A nanobody against the helical face of a DksA/TraR zinc finger protein

The surface covered by the nanobody lay along helices of the target, a zinc finger DksA/TraR C4-type domain-containing protein. It consisted largely of alanines and larger hydrophobic side chains, bordered by arginines and acidic residues. All structures and binding outcomes described here were computed, and none was measured.

Target sequence: MTVAIHQTEAVADEPLELLRGMLAEQFALHTARLAELAVSEGLPDGGEDQHTLDVLATASRQAIRDAARALQRMAEGTYGLCENCHQSIPLGRLRAMPDARYCTRCRPHIGRRRWT

Starting nanobody: QVQLQESGGGLVQAGGSLRLSCAASGRTFDLIAMGWFRQAPGKEREFVTAILLAVGVTNYADSVKGRFTISRDNAKNTAYLQMNSLKPEDTAVYYCAGISLSPGTVYPGFDYWGQGTQVTVSS

This is the structural model for those sequences.
């Protein structure tokens, strides 16, 4: 008898624990950044205007959402599967980008982070 | 829209314990994280701890690690802060805060805030 382990076969226990740690660190980093941004509000001598603070906070909230999504998928047993085609995302891609949602074939064309 | 309300603050002797609660109401399915901040008189507000509601992953400021524990009860939409081994420097107004799933918030920092509850630790 097999349990539904096919969905986690691309990510063994040791790499999964490392990836979970990286995602927990992403959560920790961005909660701290949001705390720093809340303190900086209204102090232009810090070099930041209100628009810049809003952009940075939006980016940090997005990073928290991405970490939360990946961690939830780990708990559900679907982490590491492409959200479009349901094929396994290569482990090397997950190690570089633990919150990756898509394999390289299904990756959206828009909104890439700096990868040049 | 989410509303957050803190409770459980008060006066306690150094070395003592206190438990804060933060009840969330309204559109609570949008919340992905809840946390606690504090502000002592004359100081800037500082991060204390946060928890991802769905999976229970936590983060603690170094100053409270090992003494404070955040938890949640998703059925009650409530986060808790257990504060042990309290020190006079823990005296502050403690604010509950939340981060929503919806990207359209207009507030910098955390999306929602409670009104705060006073914690006073006497020596």
């Amino acid at each position: 008898m097999t349990v539904a382990i096919h969905q986690t076969e691309a990510v063994a226990d040791e790499p999964l624990e490392l990836l979970r740690g990286m995602l927990a660190e992403q959560f920790a980093l961005h909660t701290a950044r949001l705390a720093e941004l809340a303190v900086s509000e209204g102090l232009p001598d810090g070099g930041e205007d209100q628009h810049t603070l809003d952009v940075l906070a939006t980016a940090s909230r997005q990073a928290i959402r991405d970490a939360a999504r990946a961690l939830q998928r780990m708990a559900e047993g679907t982490y590491g599967l492409c959200e479009n085609c349901h094929q396994s995302i290569p482990l090397g891609r997950l190690r570089a980008m633990p919150d990756a949602r898509y394999c390289t074939r299904c990756r959206p064309h828009i909104g890439r982070r700096r990868w040049t | 829209q989410v509303q957050l309300q803190e409770s459980g603050g008060g006066l306690v002797q150094a070395g003592g314990s206190l438990r804060l609660s933060c009840a969330a109401s309204g559109r609570t399915f949008d919340l992905i994280a809840m946390g606690w901040f504090r502000q002592a008189p004359g100081k800037e507000r500082e991060f204390v701890t946060a928890i991802l509601l769905a999976v229970g992953v936590t983060n603690y400021a170094d100053s409270v690690k090992g003494r404070f524990t955040i938890s949640r009860d998703n059925a009650k939409n409530t986060a808790y802060l257990q504060m042990n081994s309290l020190k006079p420097e823990d005296t502050a107004v403690y604010y509950c805060a939340g981060i929503s799933l919806s990207p359209g918030t207009v507030y910098p920092g955390f999306d929602y805030w409670g009104q705060g509850t006073q914690v006073t630790v006497s020596s």

In the starting model, the binder's CDR2 loop covered target A24, F27, A28, A68, L71 and Q72, while framework residues rested against target T31, A35 and V39. CDR3 met target L34, E41 and I64 and made polar contacts with target R61 and R65. Each trial introduced two substitutions into the reference, the best binder design up to that point.

In trial 1, I51L with I99K was predicted to reduce affinity greatly relative to the starting reference. Binder I51 had only grazed target F27, whereas I99 had lain against target R61 and I64. The variant could not be placed reliably. A lysine beside R61 may have been repelled, although its effect was not separated from that of I51L.

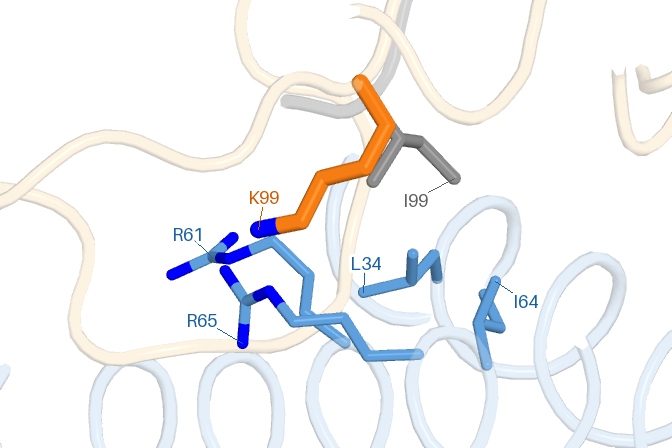
I99K, laid onto the earlier pose, near target L34, R61, I64 and R65, with the old side chain gray, the new one orange and target residues blue. These views use one predicted model apiece and draw its polar contacts as dashes; the text counts only contacts that most of the models share.

What I32V and L52G produced in trial 2 was much weaker predicted binding. Binder I32 had contacted target R65, and L52 had bridged target F27 and A68. No dependable complex emerged, plausibly because both substitutions removed nonpolar surface, with glycine losing the side chain altogether.

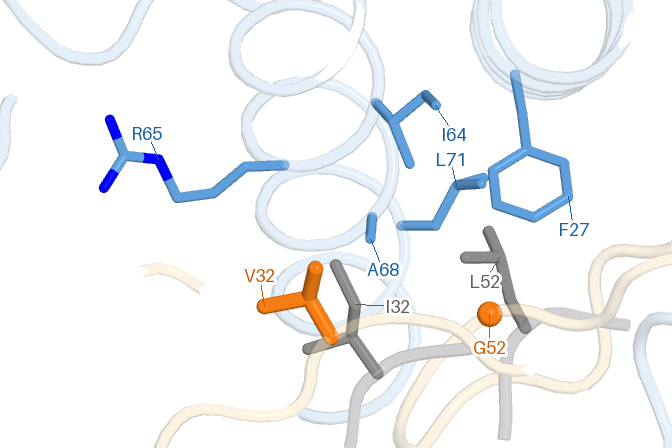
L52G and I32V near target F27, I64, R65, A68 and L71.

Trial 3, I32P with G109T, gave what was expected to be a worse binder. Proline lost the contact of binder I32 with target R65. Threonine met target L34 and L37 and hydrogen-bonded to the backbone of L34 and A38, replacing the backbone bond from G109 to target R61. The new contacts apparently did not compensate for those lost at the arginines.

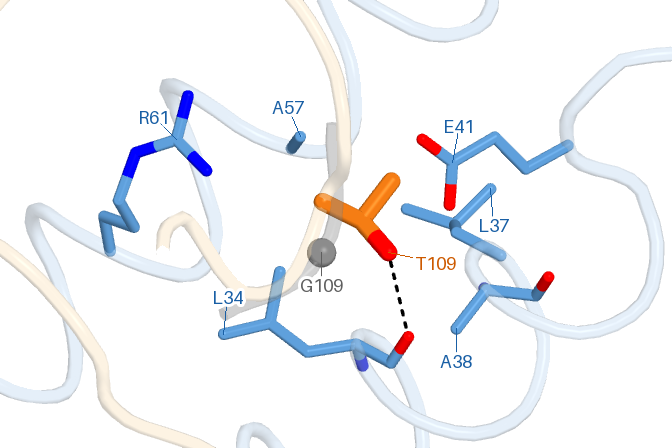
G109T near target L34, L37, A38 and R61.

In trial 4, I99A with D111M was predicted to lower affinity sharply. Alanine shortened the side chain that had rested on target R61 and I64, and methionine could not reproduce the salt bridge from binder D111 to R61. Either loss could explain why no convincing binding mode was found.

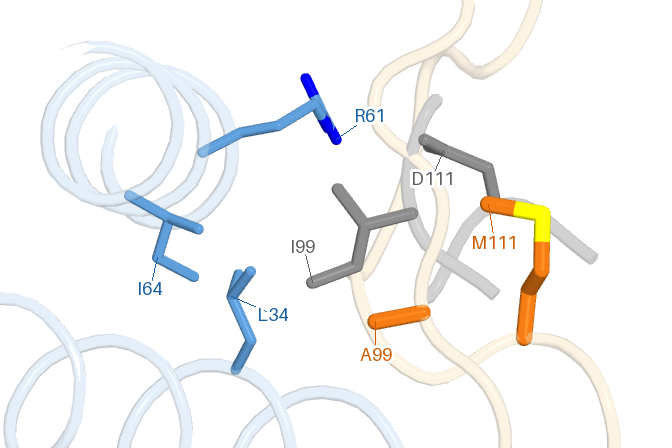
I99A and D111M near target L34, R61 and I64.

I99Y and P103W, in trial 5, produced far weaker modelled binding. Large aromatic rings replaced binder I99, beside target R61 and I64, and binder P103, beside target R65. Crowding was a possible cause, but the variant's placement was too uncertain to show it.

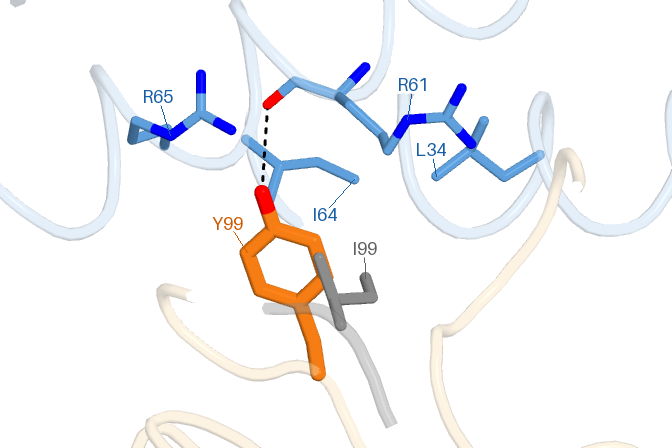
I99Y near target L34, R61, I64 and R65.

Trial 6, A33V with G104S, was computed to be a probably neutral change. Valine turned a marginal contact with target F27 into a fuller one, while binder position 104 made no consistent contact either way. Binder F47 and N59 lost their packing against target T31 and F27, respectively, perhaps offsetting the gain. Neither substitution was kept.

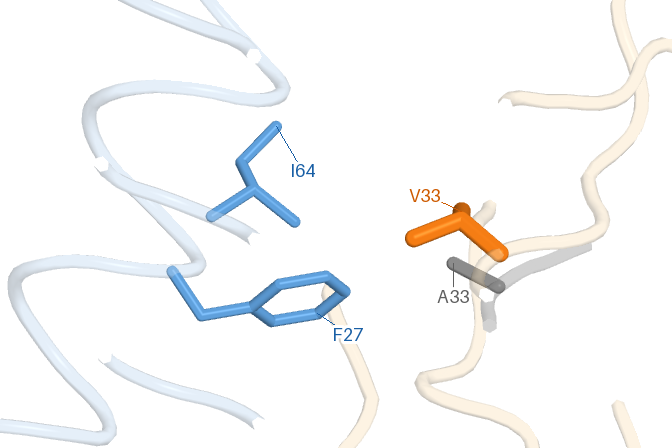
A33V near target F27 and I64.

In trial 7, I51Y with D111Y was predicted to reduce affinity severely. The variant, which had no reliable pose, added bulk where binder I51 had skimmed target F27 and removed the charge paired with target R61. As in trial 4, losing D111 was a plausible but unisolated cause.

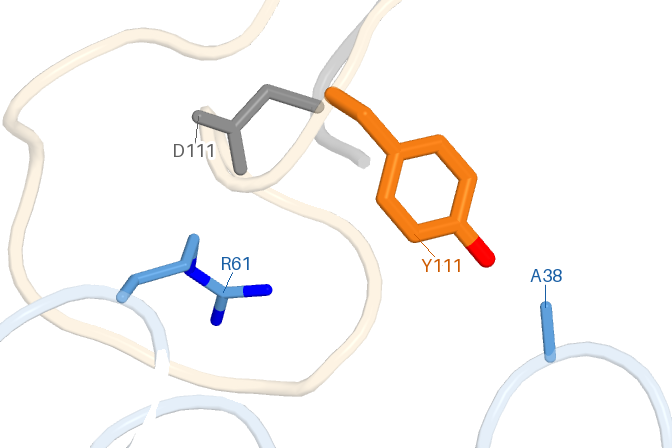
D111Y, laid onto the earlier pose, near target A38 and R61.

What L52I and S102T yielded in trial 8 was essentially unaltered predicted binding. Isoleucine covered target F27 and A68 as leucine had, consistent with their similar size and hydrophobicity. Threonine brushed target R65, where serine had made no lasting contact. The reference was retained.

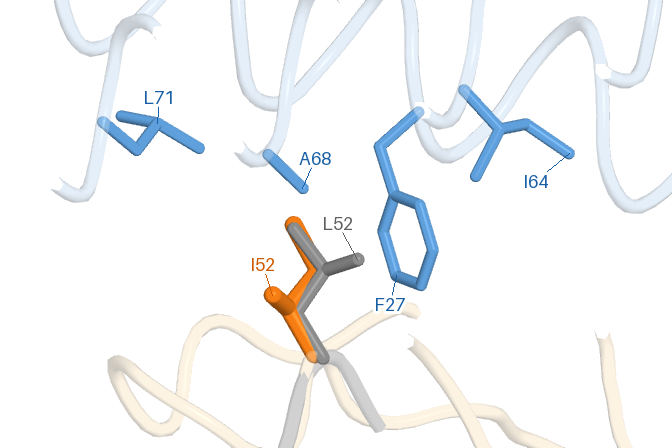
L52I near target F27, I64, A68 and L71.

Trial 9, I51Y with N59G, gave a much worse binder by prediction. Binder N59 had lain against target F27 and A28 and hydrogen-bonded to T31, roles for which glycine has no side chain. Tyrosine may also have fitted poorly in place of I51, at the edge of target F27. No trustworthy complex was available to distinguish these explanations.

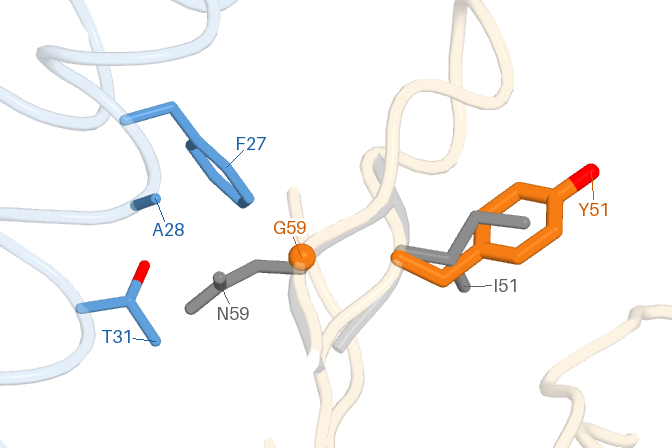
N59G and I51Y near target F27, A28 and T31.

In trial 10, A54S with P108I was predicted to enhance affinity. Binder position 54 kept only a glancing contact with target Q72. Whereas P108 had met target E41, isoleucine reached target L37 and L53, arguably more suitable partners for a nonpolar side chain. Both substitutions entered the new reference, their separate contributions unknown.

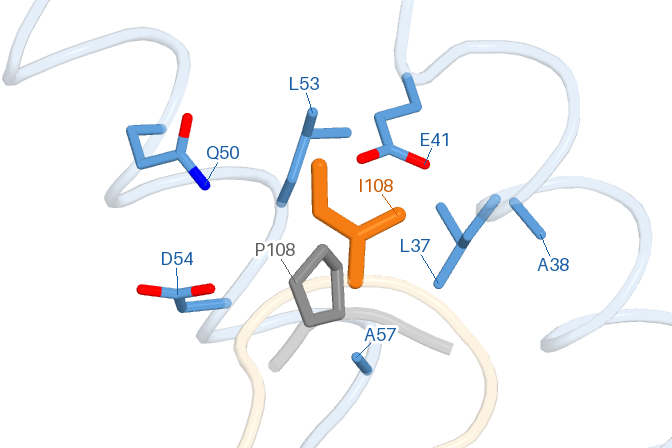
P108I near target L37, A38, E41 and L53.

L52I and L101W, in trial 11, produced tighter modelled binding and were carried forward. Binder position 52 still covered target F27 and A68, and tryptophan kept leucine's packing and backbone hydrogen bond with target R65. The unchanged partners left the gain unexplained. Since L52I had belonged to a neutral pair, one inference was that the broad indole ring suited the arginine better.

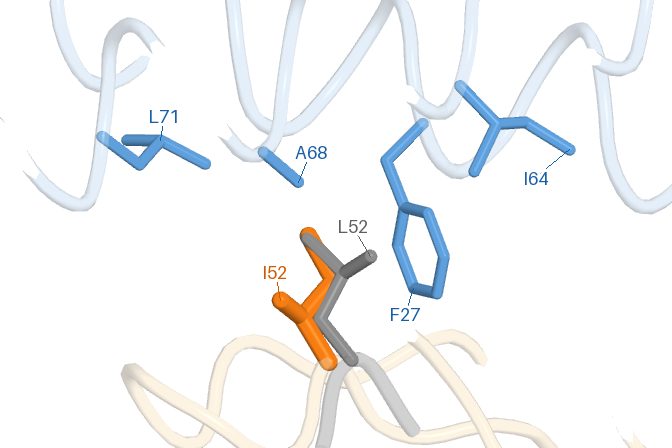
L52I beside target F27, I64, A68 and L71.

Trial 12, A33V with S102T, gave a probably better binder in the predictions and became the reference. Binder position 33 contacted target F27 before and after, while position 102 lost its faint contact with target R65. Elsewhere, binder D111 gained a salt bridge to R65, which may have contributed. Each substitution had appeared in a neutral pair, suggesting that its value depended on the surrounding sequence.

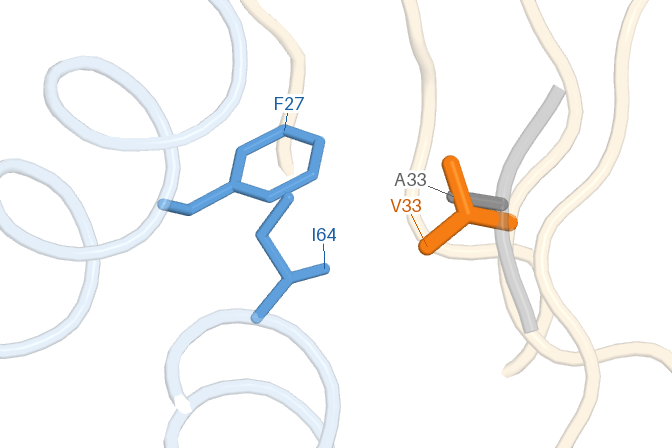
A33V beside target F27 and I64.

In trial 13, S100G with I108P was predicted to roughly preserve affinity and was not adopted. Glycine retained the backbone hydrogen bond to target R65, which required no side chain. Binder I108, by now against target A38 and E41, gave way to a proline against target L53. This cautioned against crediting isoleucine alone for trial 10.

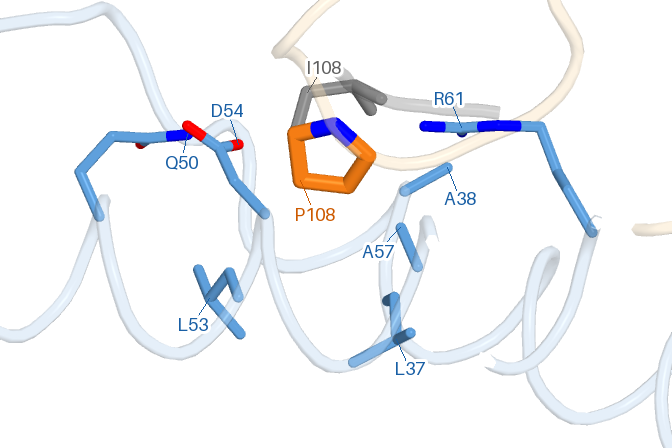
I108P near target L37, A38, L53 and R61.

What S100T and F110Y produced in trial 14 was little change in computed binding, so the reference stood. Threonine maintained the backbone bond to target R65, and tyrosine lay on target L34 as phenylalanine had. The added hydroxyl on the ring brought no evident benefit.

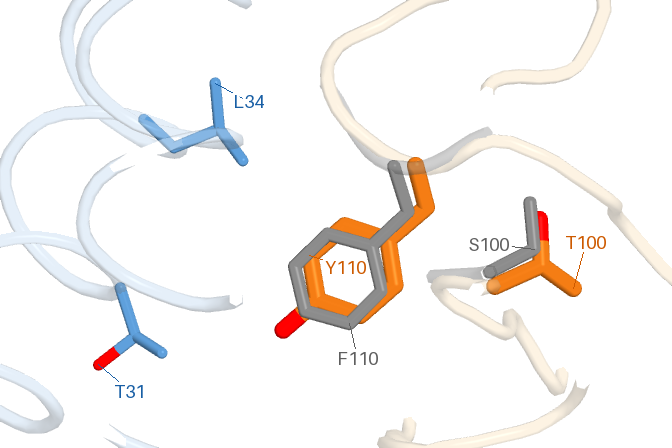
F110Y and S100T with target T31 and L34.

Trial 15, Y107S with I108Q, was expected to be about neutral and was not retained. Binder Y107 had lightly touched target D54, A57 and R61, and serine grazed only D54. Glutamine loosened the contact of position 108 with target A38 and E41. Both positions appeared tolerant of uncharged polar side chains.

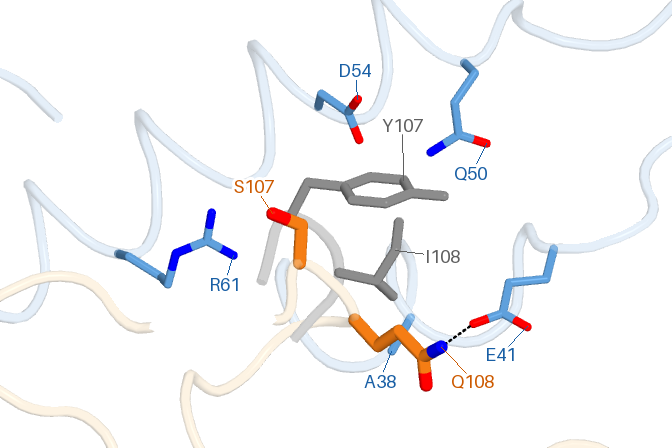
I108Q and Y107S near target A38, E41, D54 and R61.

In trial 16, W101L with Y107D was predicted to reduce affinity, leaving the reference unchanged. Tryptophan had spanned target R65 and R69, whereas leucine scarcely reached R65. Aspartate exchanged tyrosine's light contacts for a backbone hydrogen bond to target R61, but brought its negative charge close to target E41. Lost packing, repulsion or both may have outweighed that bond and a regained contact between binder F47 and target A35.

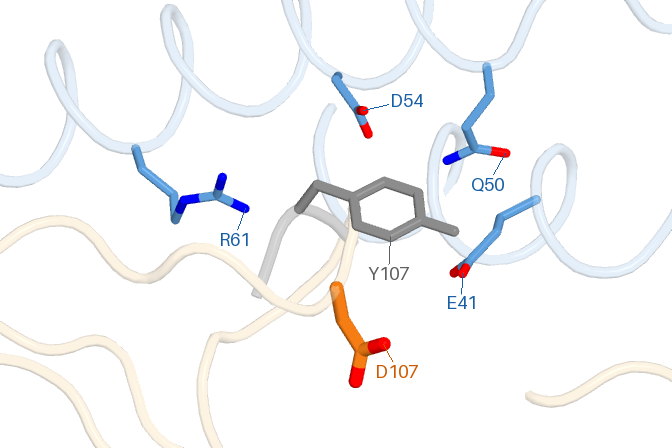
Y107D near target E41, Q50, D54 and R61.

The best design overall was that of trial 12, which carried A33V, L52I, A54S, L101W, S102T and P108I. It had a confidently modelled interface and was predicted to bind far better than the start.

Final nanobody: QVQLQESGGGLVQAGGSLRLSCAASGRTFDLIVMGWFRQAPGKEREFVTAIILSVGVTNYADSVKGRFTISRDNAKNTAYLQMNSLKPEDTAVYYCAGISWTPGTVYIGFDYWGQGTQVTVSS

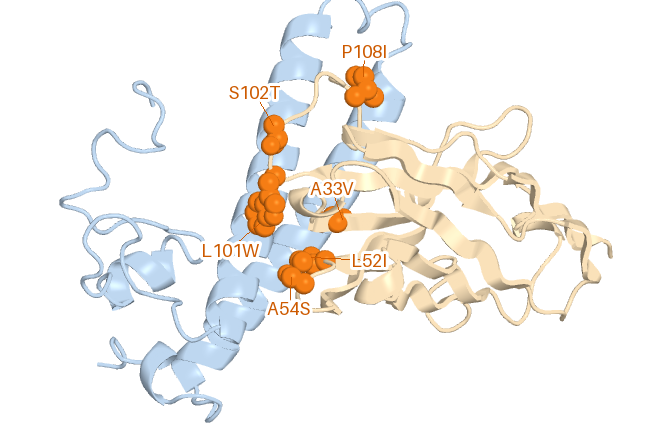
The final complex, with the target pale blue, the binder pale orange and side chains that differ from the start as orange spheres.

The predictions favored a binder that covered the target's hydrophobic face while engaging its arginines. Aliphatic side chains at binder positions 33, 52, 55 and 57 covered the patch around target F27, A68 and L71, with N59 bonding to target T31 and an aromatic ring at 110 meeting target L34. Around target R61, I64, R65 and R69, the favored binder offered I32, I99, P103, a broad W101, an acidic D111 and backbone hydrogen bonds from positions 100 and 109. Binder positions 100, 102 and 108 accepted varied side chains.

Because substitutions came in pairs, the cautions were provisional. The predictions disfavored variants with a charged, very small or aromatic residue at binder position 99, no acid at 111, glycine at 52 or 59, replacements of I32, I51, P103 or G109, or an acid at 107 near target E41.